The starting design was an 84-residue minibinder, modelled with its first two helices lying against a largely helical patch of a DUF4259 domain-containing protein from Stomatobaculum.

Target sequence: MACWGFHALESDEGLLLLDRIGEKLAAGKQSLKLADIIALLRSEKLLDPEGAANTEDYDLAVLALSEFYDRMQGEKDLSALKNSRHALAGLEALEAVSADPESLAFLHRRLQEIQDDIDSCERSYATFWLEAADYYDWVSYVDRLVEAIGREKAACSAANA

Starting binder sequence: NEDEKVSARQLLRMVRANLPEEDRKKFFQTIARTAIKYLTIKDVKEFIIELLIDPEEFFKNLVPELEKIIKERKAELEKEEKKQ

Folding the sequences together gives this model.
């Protein structure tokens, strides 16, 4: 895995997801729905199949999509993520990612599963970070994403009530 | 219950709440990599107090102390697993 930081979007695999979103969905659009993003990634076998049991194969994808969604709720600044291999050109016009409660519940549950495995290190992704110099920072990042997506889920559910 | 094993999440929160920023990463990573399965919340609280009293002495002795705890408690944990 080629990475230059502990955030999921500081990796080639994480940015591949954003390239796919830009290429296949955004293509100059100002807004996207999280459900459509999830459906795309599933169709390309880049995210947990619908109805799949908890699988470790997609932990990076869950973190990357969660980080992307969280960034779009805040500063919406994707420019720092670009590099020579990942121009993210299809996302330049994007101003919003909206969500439904079910999509956020999926991300939140999967993030909690990643967070819970930190104690047992039964999943290969957690074991990778256990050996890394930035392990404390990675665990802190996972914890922050769980909290952020949890707040977004609660806000989304309240708005839809 | 301070006698319960500490989780990584609890360790993270205890570190953030109680330690100076410069000591957090080293404390957390050393404990989580080597000993988290064998430590209680009480153990971590005692370590935090020792660090706050004398950080240099604490870190000098941390790895040897963790190795001692692991050795003592690993046999105990394996014995419990066989009973189940």
């Amino acid at each position: 895995m080629a990475c230059w930081g502990f955030h999921a979007l500081e990796s080639d695999e994480g940015l591949l997801l954003l390239d796919r979103i830009g290429e296949k969905l955004a293509a100059g659009k100002q807004s996207l729905k999280l459900a459509d993003i999830i459906a795309l990634l599933r169709s390309e076998k880049l995210l947990d199949p619908e109805g799949a049991a908890n699988t470790e194969d997609y932990d990076l994808a869950v973190l990357a999509l969660s980080e992307f969604y969280d960034r779009m709720q805040g500063e919406k600044d994707l420019s720092a993520l670009k590099n020579s291999r990942h121009a993210l050109a299809g996302l330049e016009a994007l101003e919003a990612v909206s969500a439904d409660p079910e999509s956020l519940a999926f991300l939140h549950r999967r993030l909690q599963e990643i967070q819970d495995d930190i104690d047992s290190c039964e999943r290969s992704y957690a074991t990778f970070w256990l050996e890394a110099a930035d392990y404390y920072d990675w665990v802190s990042y996972v914890d922050r994403l769980v909290e952020a997506i949890g707040r977004e889920k609660a806000a989304c559910s309240a708005a839809n009530a | 219950n301070e006698d319960e094993k500490v989780s990584a999440r609890q360790l993270l929160r205890m570190v953030r709440a109680n330690l100076p920023e410069e000591d957090r990463k080293k404390f957390f990573q050393t404990i989580a990599r080597t000993a988290i399965k064998y430590l209680t919340i009480k153990d971590v609280k005692e370590f935090i107090i020792e660090l706050l009293i004398d950080p240099e002495e604490f870190f000098k002795n941390l790895v040897p102390e963790l190795e001692k705890i692991i050795k003592e408690r690993k046999a105990e944990l394996e014995k419990e697993e066989k009973k189940q």

The binder's first helix faced target residues including Q115, D119 and D143, while its second covered the target's Y135, Y136 and the loop from A132 to D134. Throughout, residues numbered above 100 are the target's, and all others are the binder's. Every structure and effect on binding is a computed guess, presumably reasonable, and none was measured. Each step altered the best design so far, called the parent.

The first step made K to F at position 25 and R to M at position 33, both in the second helix. K25 had formed salt bridges with D134 and D137, and R33 had hydrogen-bonded to the backbone of L130 and A132. Here the replacements sharply lowered predicted binding, and the parent stayed. The variant could not be placed reliably, perhaps because neither hydrophobic side chain could supply those polar bonds.

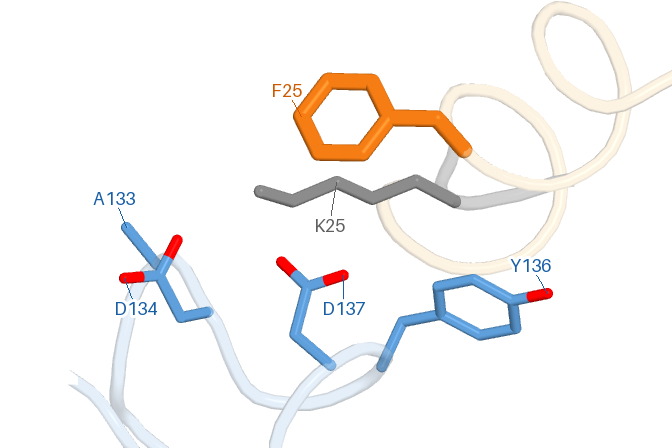
K to F at position 25, overlaid on the parent's pose near D134 and D137, with the old side chain gray, the new orange and target residues blue. Each close-up shows one of several predicted models, with close polar atoms joined by dashes; some don't hold up in repeat predictions, and the text doesn't count them.

Next came R to Y at position 13 and Q to L at position 29. R13, in the first helix, had paired with D143 and E147, while Q29, in the second, had bonded to the backbone of A133, Y135 and Y136. Our model suggested that this greatly hindered recognition of the target. No dependable pose emerged, plausibly because tyrosine lacks arginine's charge and a leucine side chain cannot form hydrogen bonds.

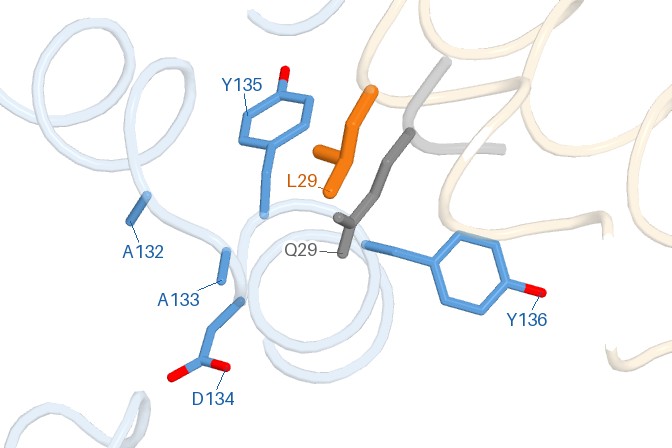
Q to L at position 29, beside target residues A132 to Y136.

The third step combined R to D at position 16 with R to Q at position 33. R16 had reached from the first helix to pair with D143, and R33 had held the backbone of L130 and A132. Carrying both, the design was probably a far stronger binder, and it became the parent. D16 hydrogen-bonded to Y136, and Q33 kept the backbone bonds while also resting against Y135, although R9 lost its bridge to D143. Better engagement of the target's tyrosines may explain the gain, but neither replacement was tested alone.

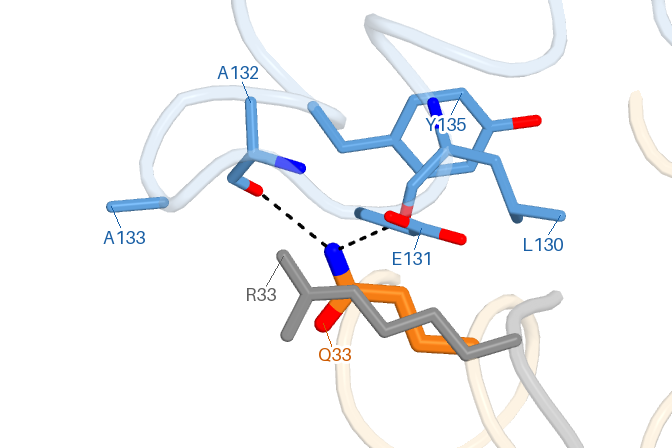
R to Q at position 33, with target L130, A132 and Y135.

R to D at position 13 followed, with K to E at position 25. In this parent, R13 had paired with D143, and K25 with D134 and D137. The computed call was much weaker binding, with no trustworthy placement. Both replacements put negative charge opposite acidic residues, which likely turned attraction into repulsion.

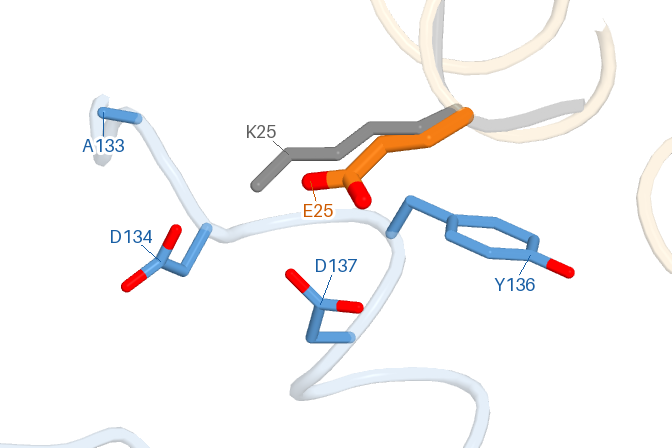
K to E at position 25, overlaid on the parent's pose near target D134 and D137.

The fifth step made S to T at position 7 and R to T at position 9. S7, in the loop before the first helix, had only grazed D119, while R9 had touched Q115 and formed salt bridges with D116 and D119. Here the replacements raised predicted binding, and both were kept. T7 settled against D119, whereas T9 merely brushed Q115 and D143. The extra methyl group at position 7 may have helped, but the contacts do not explain why giving up salt bridges was tolerated.

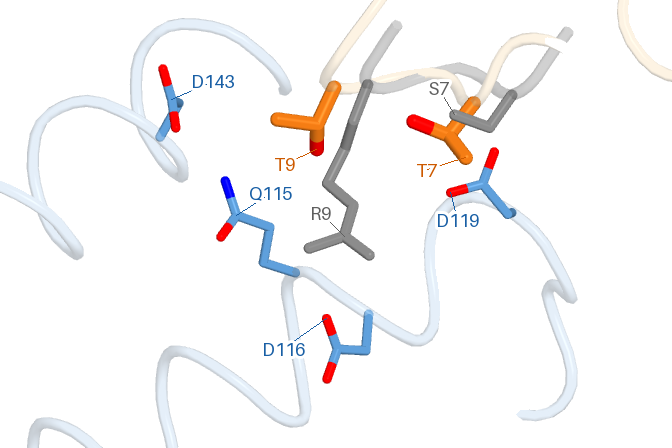
S to T at position 7 and R to T at position 9, with target Q115, D116, D119 and D143.

Then came A to H at position 8 and K to R at position 25. The backbone of A8 had bonded to D119, and K25 had bridged D134 and D137. Our model suggested that the pair hindered recognition, so it was dropped. H8 added contacts with I118 and Y135, but R25 lost the bridge to D134, and Q33 no longer rested on Y135. Histidine may have competed for room at that ring, or arginine may have fitted the acidic pair less well despite its charge.

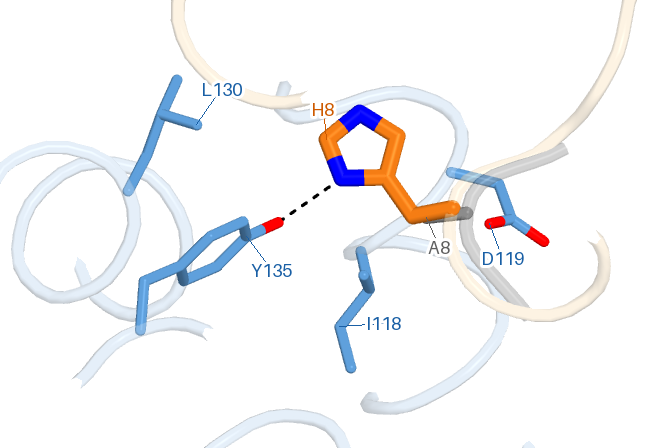
A to H at position 8, with target I118, D119, L130 and Y135.

The seventh step paired F to L at position 28 with Q to I at position 29. F28 had nestled against Y135, Y136 and V139, next to the bonds from Q29 to the target's backbone. With these replacements, the binder was probably far weaker than the parent. Its position on the target became uncertain, possibly because leucine covered less of the hydrophobic patch and isoleucine offered the backbone no polar partner.

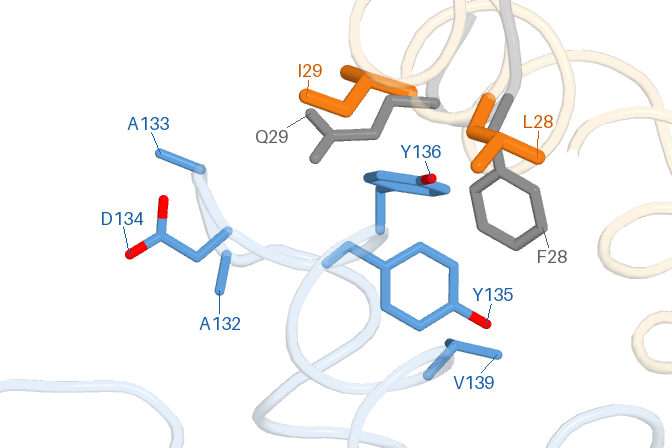
F to L at position 28 and Q to I at position 29, overlaid on the parent's pose near target Y135, Y136 and V139.

Further along the second helix, A to F at position 32 accompanied Q to W at position 33. Both old residues had touched Y135, and Q33 had bonded to the backbone of L130 and A132. The prediction was greatly weakened binding. F32 reached I118 and L130 as well as Y135, but W33 lost the A132 bond and T7 left D119. The larger rings may have wedged the binder out of its fit.

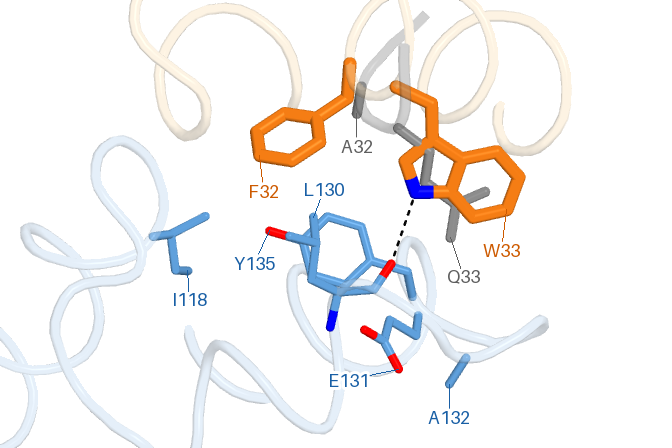
A to F at position 32 and Q to W at position 33, with target I118, L130, A132 and Y135.

The ninth step made T to R at position 7 and K to I at position 25. T7 had leaned on D119, and K25 had lain along Y136 while pairing with D134 and D137. Here expected binding fell steeply, and no reliable complex was found. Losing the lysine's charge is a plausible cause, though the bulkier residue at position 7 could have contributed.

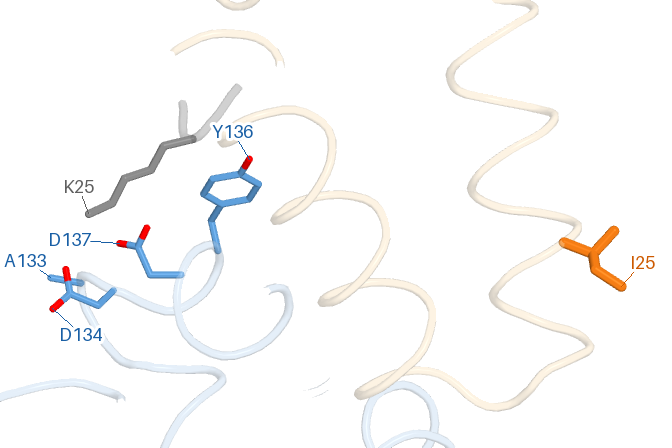
K to I at position 25, overlaid on the parent's pose near target D134, Y136 and D137.

Next were L to Y at position 12 and R to M at position 24. L12, in the first helix, had sat among Y136, V139, S140 and D143, and R24, in the second, had flanked Y136. Our model suggested that recognition suffered badly. It gave no convincing pose, so disturbed packing around Y136 is only a possible explanation.

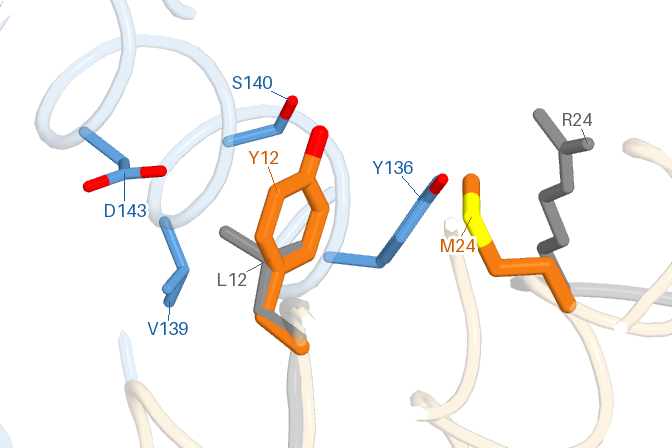
L to Y at position 12 and R to M at position 24, overlaid on the parent's pose near target Y136 and V139.

The eleventh step made Q to N at position 29 and I to E at position 49. Q29 had bonded to the backbone of A133, Y135 and Y136 and pressed against both tyrosines, while I49, in the third helix, had no lasting target contact. Carrying these, the binder was probably stronger, and it became the parent. N29 kept only the bonds to A133 and Y136, and E49 likewise made no steady contact. The shorter amide may have fitted more comfortably, but the contacts do not settle which replacement helped.

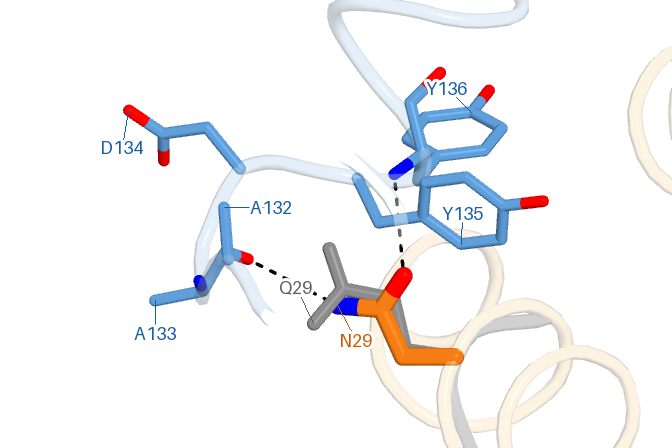
Q to N at position 29, beside target residues A132 to Y136.

T to H at position 9 then joined N to Y at position 29. In this parent, T9 had hydrogen-bonded to Q115, and N29 to the backbone of A133 and Y136. The computed verdict was far weaker binding, without a credible pose. Like leucine and isoleucine before it, tyrosine removed the amide at position 29, suggesting that this stretch of target backbone needs a compact polar partner.

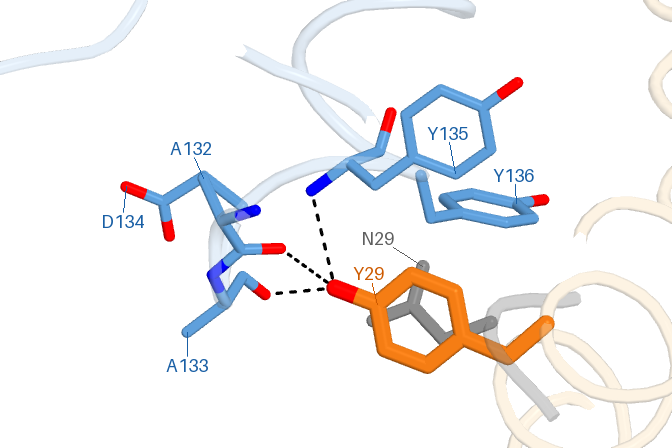
N to Y at position 29, beside target residues A132 to Y136.

The thirteenth step made T to K at position 9 and K to Y at position 25. T9 had bonded to Q115, and K25 had paired with D134 and D137. Here the replacements greatly lowered modelled binding. K9 touched Q115 without the hydrogen bond, and Y25 bonded to the backbone of A133 and D134. Those neutral bonds were probably poor substitutes for salt bridges.

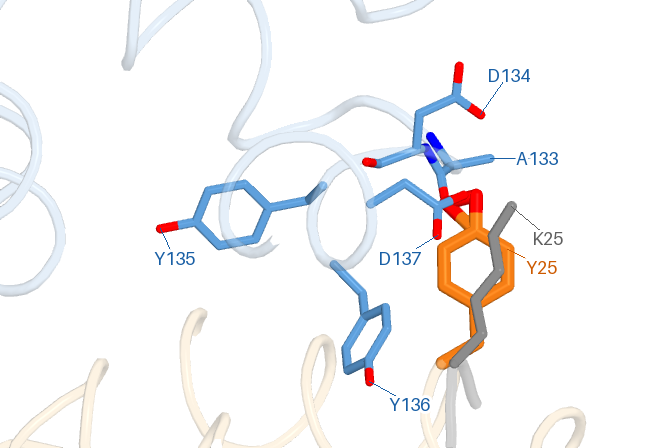
K to Y at position 25, beside target residues A133 to D137.

L to Y at position 12 returned, now with Q to K at position 33. L12 had contacted Y136, V139, S140 and D143, and Q33 had held the backbone of L130 and A132. Our model suggested poorer recognition. Y12 gained hydrogen bonds to S140 and R144, but K33 lost hold of L130, and D16 lost its bond to Y136. The losses apparently outweighed the gains. The milder decline than in the tenth step hints that replacing R24 had mattered there.

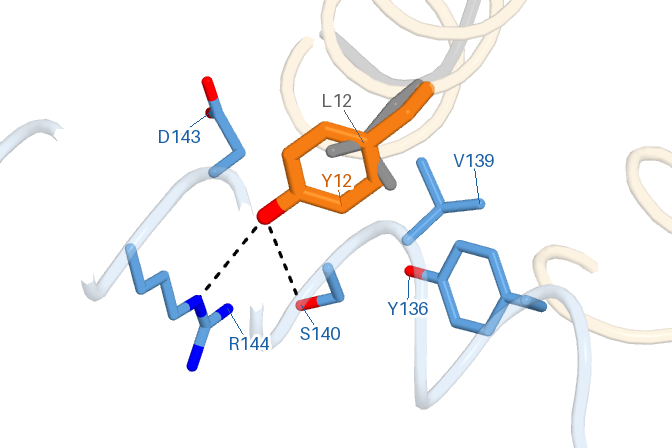
L to Y at position 12, with target Y136, V139, S140, D143 and R144.

The fifteenth step combined T to Y at position 9 with R to F at position 24. T9 had bonded to Q115, and R24 had rested against Y136. So changed, the binder was probably much weaker than the parent. Y9 touched Q115 and D143, but F24 found no stable contact, L12 left V139, and K25 lost its bridge to D134. These scattered losses suggest that both helices had shifted.

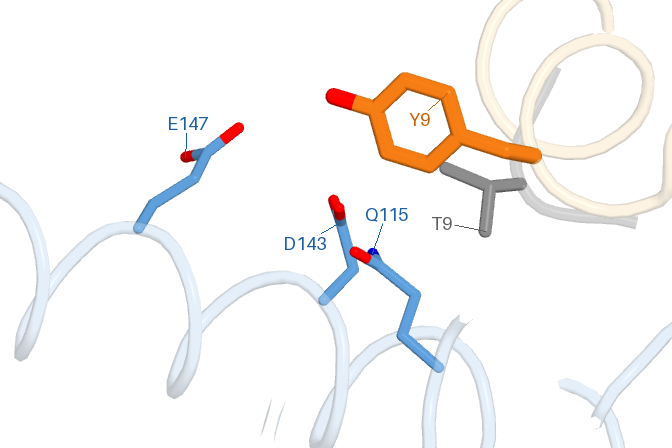
T to Y at position 9, with target Q115, D143 and E147.

T to N at position 9 came next, with D to I at position 16. T9 had hydrogen-bonded to Q115, and D16 to Y136. The predicted call was severely weakened binding, and the parent was retained. No pose could be trusted, perhaps partly because isoleucine could not accept a bond from Y136.

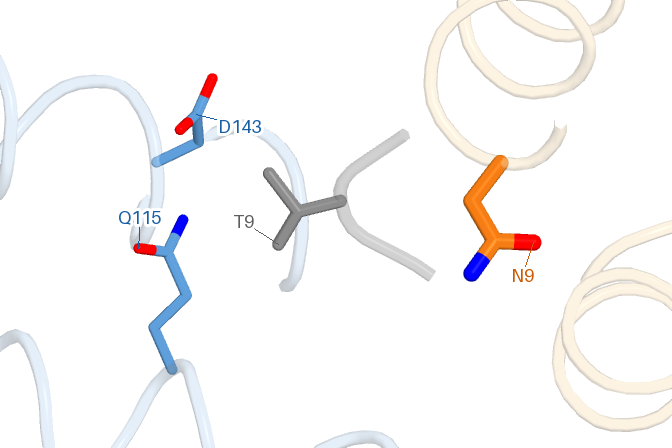
T to N at position 9, overlaid on the parent's pose near target Q115 and D143.

The best design came from the eleventh step and was predicted to bind far better than the start. It carried S to T at position 7, R to T at position 9, R to D at position 16, Q to N at position 29, R to Q at position 33 and I to E at position 49.

Final binder sequence: NEDEKVTATQLLRMVDANLPEEDRKKFFNTIAQTAIKYLTIKDVKEFIEELLIDPEEFFKNLVPELEKIIKERKAELEKEEKKQ

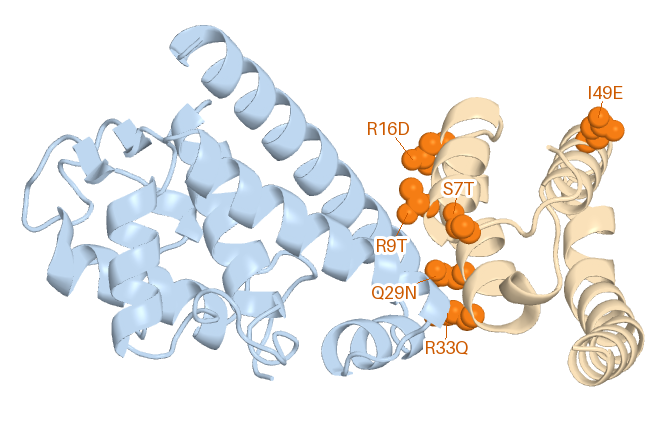
The final complex, with the target pale blue, the binder pale orange and side chains that differ from the start as orange spheres.

Because replacements came in pairs, preferences at single positions remain inferences. The predictions favor a binder that surrounds the target's Y135, Y136 and V139 with leucine at position 12, arginine at 24, phenylalanine at 28 and a small alanine at 32, with aspartate at 16 bonding to Y136. They favor amides facing the target's backbone, asparagine at 29 and glutamine at 33, and threonines at 7 and 9 near D119 and Q115. Positive charge appears most useful where arginine at 13 meets D143 and E147 and lysine at 25 meets D134 and D137. They argue against removing or reversing those charges, trading the polar residues at 16, 29 or 33 for hydrophobic ones, and adding bulky rings at 8, 9, 12, 32 or 33, even when those rings make new contacts.